Our target is a heat-shock protein from an unclassified Sulfurovum: MLTFEEEIHKALEVLNLPPLITKADIKRQYHHEAKKHHPDIGGDALKMEEISRAYKLLMSYIDNFRYTFNHEEINRVFPELGHNDKFKL

Our starting binder is a 118-residue nanobody: EVQLVESGGGLVQPGGSLRLSCAASDYTSSILEMGWYRQAPGKGREFVAAINRDGRTAYADSVKGRFTISRDNSKNTVYLQMNSLRAEDTAVYYCAATVYRGGFEWYWGQGTQVTVSS

A model of the two together, with the target as the first chain:
Amino acid sequence: MLTFEEEIHKALEVLNLPPLITKADIKRQYHHEAKKHHPDIGGDALKMEEISRAYKLLMSYIDNFRYTFNHEEINRVFPELGHNDKFKL
Amino acid sequence: EVQLVESGGGLVQPGGSLRLSCAASDYTSSILEMGWYRQAPGKGREFVAAINRDGRTAYADSVKGRFTISRDNSKNTVYLQMNSLRAEDTAVYYCAATVYRGGFEWYWGQGTQVTVSS
Repeated sequence: MLTFEEEIHKALEVLNLPPLITKADIKRQYHHEAKKHHPDIGGDALKMEEISRAYKLLMSYIDNFRYTFNHEEINRVFPELGHNDKFKL
Repeated sequence: EVQLVESGGGLVQPGGSLRLSCAASDYTSSILEMGWYRQAPGKGREFVAAINRDGRTAYADSVKGRFTISRDNSKNTVYLQMNSLRAEDTAVYYCAATVYRGGFEWYWGQGTQVTVSS
């Protein structure tokens, strides 16, 4: 049985997505992969179901993410220098 | 086409350190993200670390605090500093790069062996 972390990483793999992406990247990649496997053009229905399930999981993760609005989170979106994240260790 | 050349693998004792390097070809201006993945015998390829063109990083939980991904200012080379190595870190380590061209395209290096053993 897969952990939730394993399920998320599997979903990224199914959609051929790298990990450092935005919601928009997930949506456009889902659309791209869905076109390749759509039943109307002879695509594999099991693959299309897998793609849809991966998309739903990733979107659920994003839509339910709870923000803390701490410095680290804000800096990931609005980096003043980007430098501080690299040198905190 | 992006070409990736890894180096830095080897045999190391538990608790030791290694530094992997991955040099990318002259086509790096189109690369969105580079990273490291690993594959142990009999297992699937597993995410290790990634860095995007803005310098943001991501790590697998199993390596957080022990591994650090970085790149030079030219964006042509990425590094993986691996500290406090454990037997379970033994794997072939692959460099990967992604480009967006109507969809995400993945490019992979040939892999470099890391073995952690007494």

The site centres on the target's N16–L20 loop, which meets the binder's E33, F47, T98 and W106, among others. The binder's CDR3 also reaches the target helix carrying D25, R28, Q29 and H32, while CDR2 touches target R76. Numbering runs sequentially along each chain, without an antibody scheme. Every structure and binding effect here is computed rather than measured. Each trial edits the best design so far, which we call the reference.

We begin in CDR2 with N52D, which is predicted to strengthen binding. Both side chains rest against target L20, so the benefit may arise nearby: binder R56 and T57 gain hydrogen bonds to target V77 and R76, respectively. This design becomes the reference.

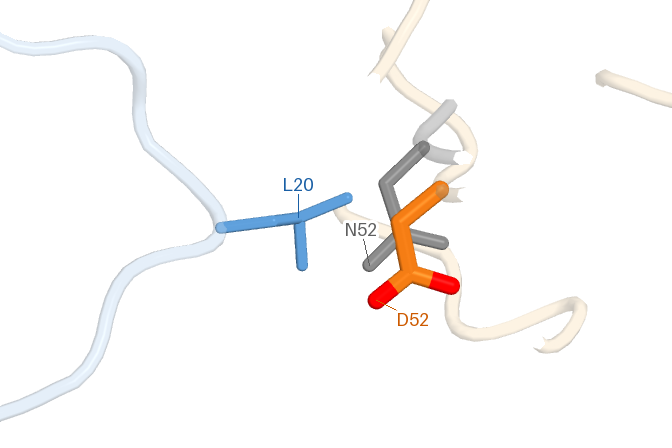
N52D beside target L20, with the old side chain gray, the new one orange and the target blue. Only one of the repeated predictions is pictured each time, with dashes for its possible hydrogen bonds; a bond that most other predictions lack is treated as absent in the text.

Next, E33F in CDR1 and R56S in CDR2 together are expected to reduce affinity. Phenylalanine lies against target P18 and P19 but cannot keep glutamate's hydrogen bond to the L20 backbone. Serine gives up arginine's bonds to the backbone of target R76 and V77. Either loss could be responsible.

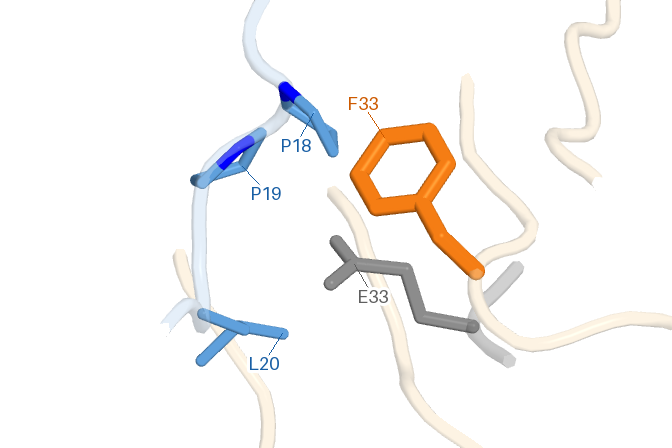
E33F with target P18, P19 and L20.

With T57V in CDR2, predicted binding hardly changes, and the reference stands. This position bonds to target R76 through its own backbone, which valine supplies just as threonine does.

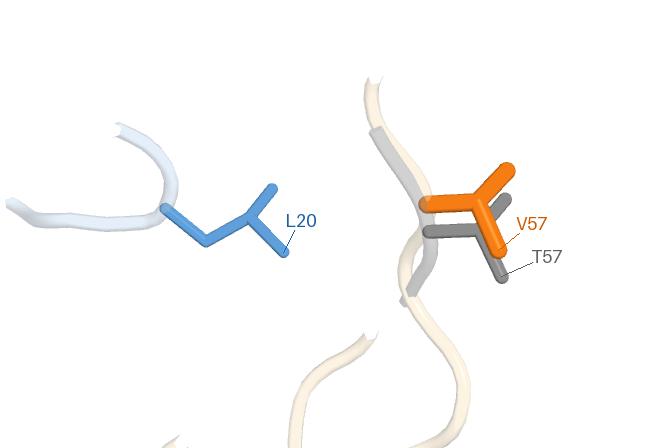
T57V near target L20.

In CDR3, G103L is predicted to weaken binding. Glycine only grazes target Q29 and H32, whereas leucine presses against H32 and the binder shifts. New contacts form, but the loop may need glycine's small size or flexibility to sit comfortably.

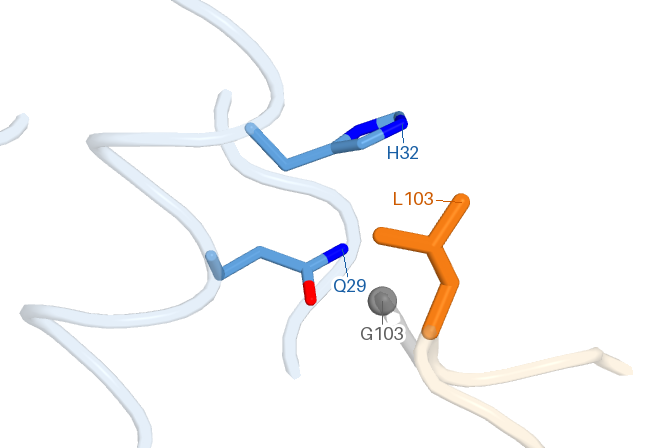
G103L with target Q29 and H32.

Pairing R53N with R56S in CDR2 is expected to reduce affinity sharply. In the reference, R53 brushes the target's tail, F87 to L89, while R56 bonds to target R76 and V77 and leans on P79. The variant cannot be placed reliably, so we have no new contacts to explain the drop.

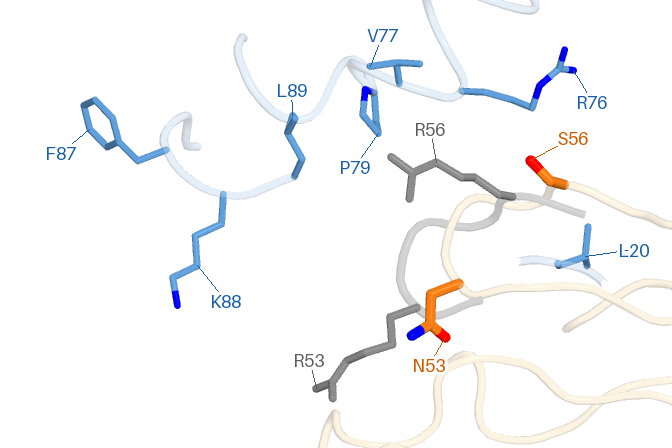
R53N and R56S with target L20, R76, V77, P79 and F87 to L89.

T28F, in CDR1, leaves expected affinity about where it was. Threonine scarcely reaches target L89, and the larger ring finds no lasting partner. We keep threonine.

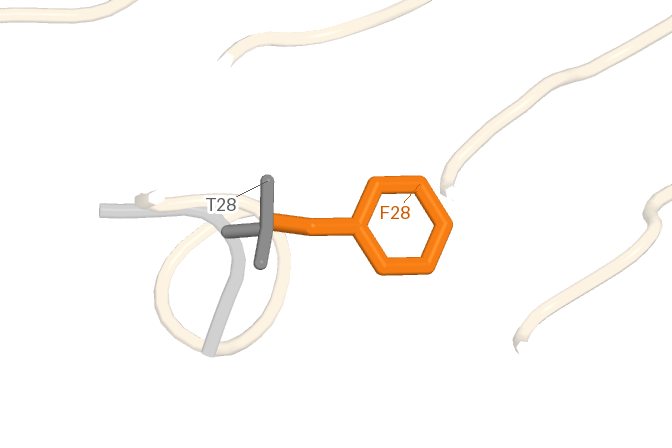
T28F, with no target residue close enough to draw.

R53Q likewise makes little difference to predicted binding and is not kept. Glutamine trades a faint touch on target F87 to L89 for one on K86, suggesting this charge is dispensable. Binder R71 and N73 lose their contacts with the target's tail, as in the other neutral trials so far, so those seem to matter little.

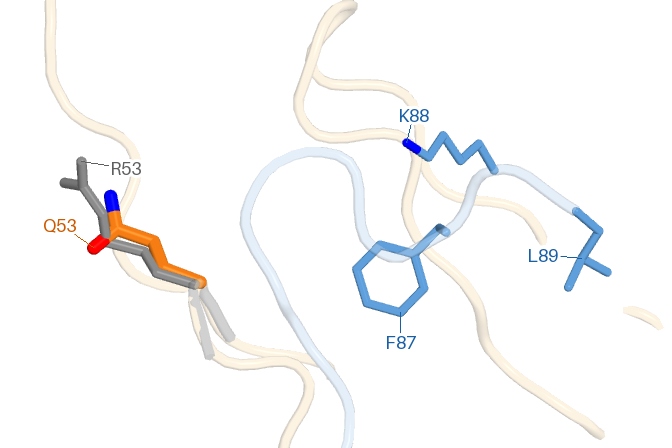
R53Q with target F87, K88 and L89.

One residue along, D54T is predicted to weaken binding. Aspartate forms a salt bridge with target K88, while neutral threonine settles against target P79 instead. That packing apparently fails to replace the charge pair.

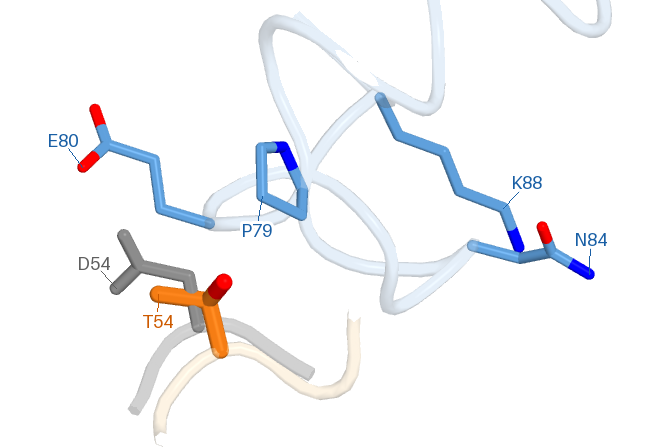
D54T with target P79, E80, N84 and K88.

D54S, too, is expected to reduce affinity. Serine loses the same salt bridge and hardly reaches target P79. Both results suggest that aspartate is useful while target K88 is its partner.

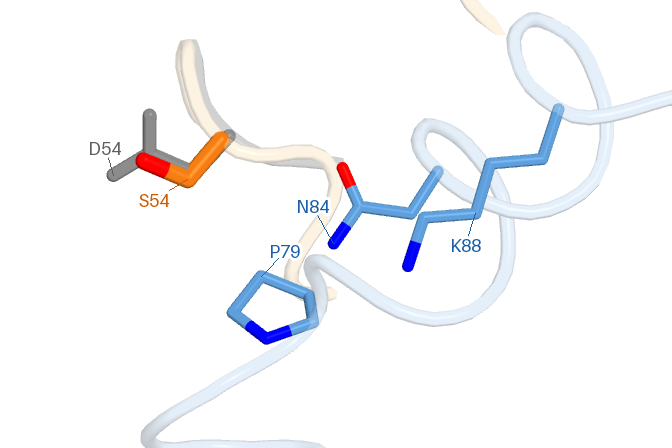
D54S with target P79, N84 and K88.

Now we combine E33Q and R56I, and the pair is expected to enhance affinity. Glutamine keeps the hydrogen bond to the target's L20 backbone and adds one to P19, plausibly because an amide can donate as well as accept. Isoleucine exchanges arginine's hydrogen bonds for nonpolar contact with target R76 and P79. We cannot divide the credit, and both edits join N52D in the new reference. Here binder D54 rests on target P79, without its salt bridge.

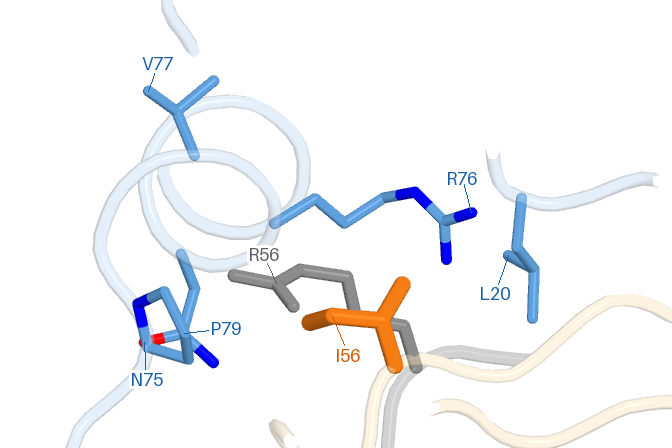
R56I with target L20, N75, R76, V77 and P79.

G102E with F104S, both in CDR3, is predicted to weaken binding greatly. Position 102 keeps its backbone bond to target H32, and serine still bonds to target N16 and Q29. However, the ring's packing against target L17, P18, D25 and Q29 disappears, and the binder moves. That loss is a plausible cause, though replacing glycine may also contribute.

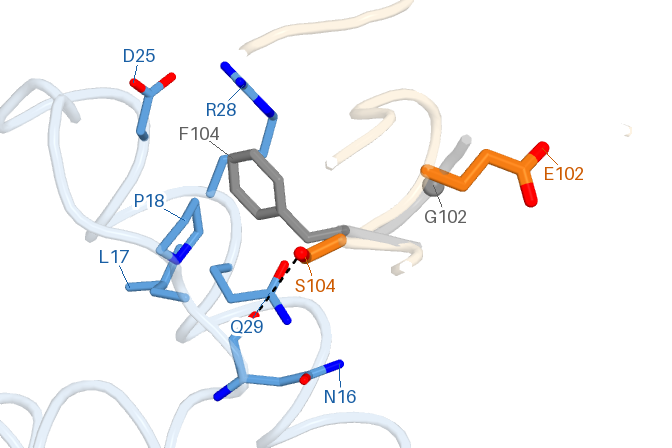
F104S and G102E with target N16 to P18, D25, R28 and Q29.

For Y100F in CDR3, expected affinity is essentially unchanged. Either ring lies against target R28, so the hydroxyl appears to add little. The reference keeps tyrosine.

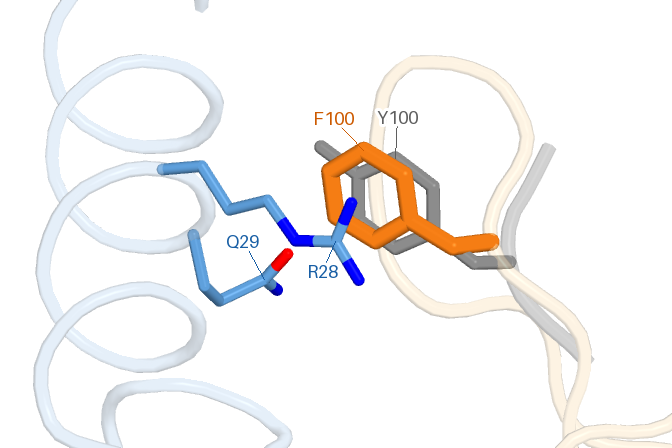
Y100F with target R28 and Q29.

Together, D54N and G103R are expected to reduce affinity. Asparagine preserves the contact with target P79. Arginine, like leucine earlier, presses on target H32 as the binder shifts, and binder G102 loses its backbone bond to that histidine. The parallel points toward bulk at 103, without isolating it.

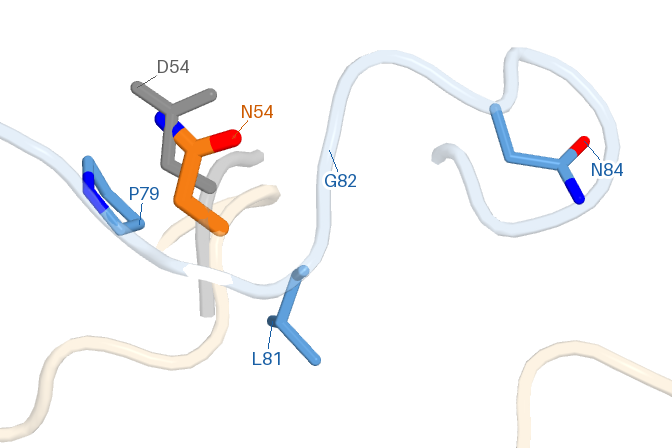
D54N with target P79, L81, G82 and N84.

The CDR3 pair T98E and F104L is predicted to weaken binding severely. Both original residues touch target P18, and no dependable arrangement emerges for the variant. A charge beside that nonpolar proline could be costly, as could losing the ring, but we have no new contacts to check.

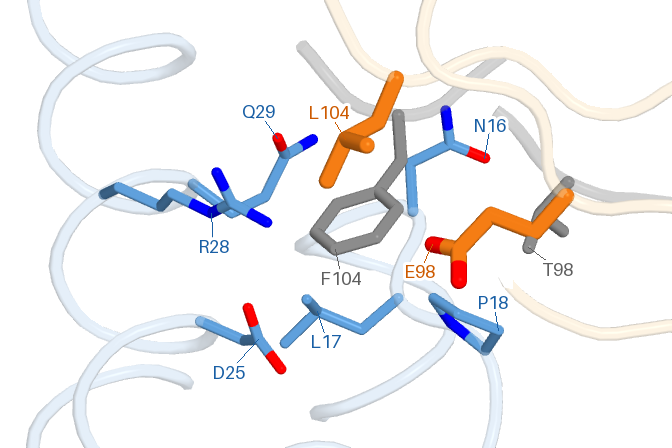
F104L and T98E laid onto the reference pose, with target N16 to P18, D25, R28 and Q29.

Back in CDR2, G55T has no appreciable effect on predicted binding. Neither residue holds a consistent contact with the target, and glycine stays.

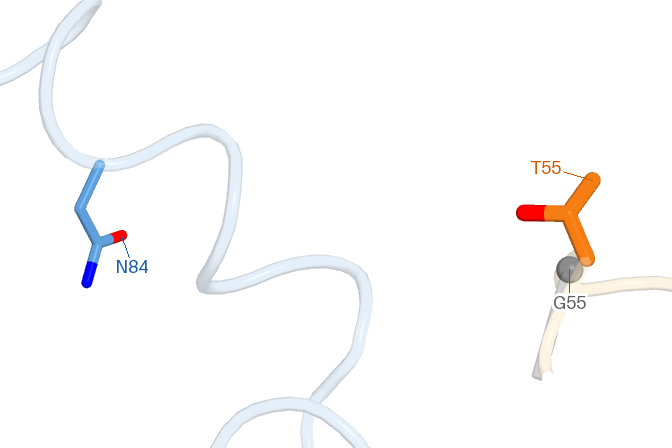
G55T near target N84.

Combining the reversion D52N with I56E is expected to reduce affinity. Asparagine sits more firmly against target L20, but glutamate keeps only R76 of isoleucine's two target partners. As the binder shifts, its D54 also leaves target P79, and its T57 and F104 lose backbone bonds to target R76 and N16. Undoing the earlier gain and placing an acid near P79 may both hurt.

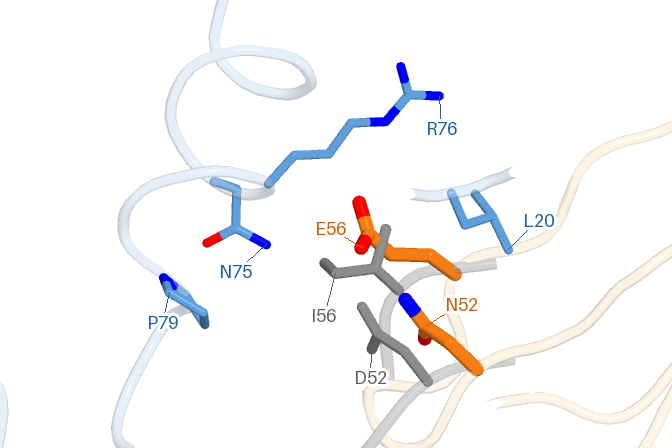
I56E and D52N with target L20, N75, R76 and P79.

I56S plus G102V is predicted to weaken binding by a wide margin. Serine loses the packing against target R76 and P79, while valine touches target H32 without glycine's backbone bond. The binder shifts with two parts of its interface disturbed, which may explain the size of the drop.

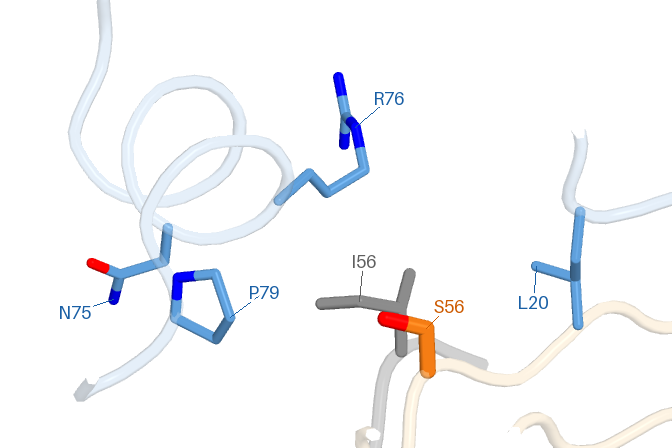
I56S with target L20, N75, R76 and P79.

With D54T and F104L, expected affinity holds roughly level, and the reference stays. Threonine only skims target P79, but this time there is no salt bridge to lose. Leucine keeps both backbone bonds and the packing on target L17 and Q29, losing P18 and D25. The binder resettles, with its L32 and Y100 reaching target D25, perhaps in compensation. This tolerance casts suspicion on T98E in the earlier pairing.

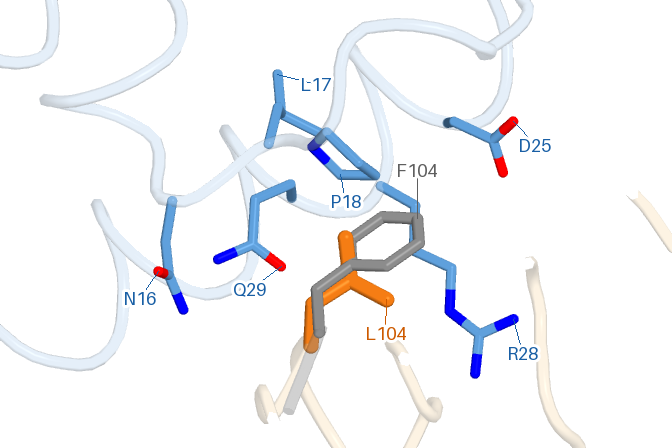
F104L with target N16 to P18, D25, R28 and Q29.

The best design overall therefore carries E33Q, N52D and R56I: EVQLVESGGGLVQPGGSLRLSCAASDYTSSILQMGWYRQAPGKGREFVAAIDRDGITAYADSVKGRFTISRDNSKNTVYLQMNSLRAEDTAVYYCAATVYRGGFEWYWGQGTQVTVSS

It is predicted to bind far more strongly than the starting nanobody, with moderate confidence in the modelled interface.

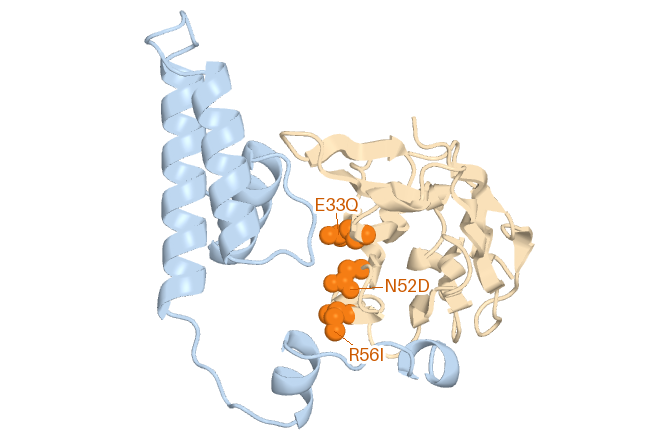
The final complex, with the target pale blue, the binder pale orange and the changed side chains as orange spheres.

So what does this target want? Along its N16–L20 loop, the predictions favor nonpolar cover from binder F47, A50, A58, T98 and W106, combined with hydrogen bonds to the target backbone. In the binder, they favor aspartate at 52 and, as a pair, glutamine at 33 and isoleucine at 56, the latter against target R76 and P79. Binder position 104 suits a large hydrophobic side chain, and either aromatic ring tried at 100 serves against target R28.

The predictions also favor keeping the binder's glycines at 102 and 103 beside target H32, and its aspartate at 54 wherever that pairs with target K88. They argue against bulk at 103. More tentatively, since these edits came only in pairs, they argue against phenylalanine at 33, serine or glutamate at 56, glutamate at 98 and serine at 104.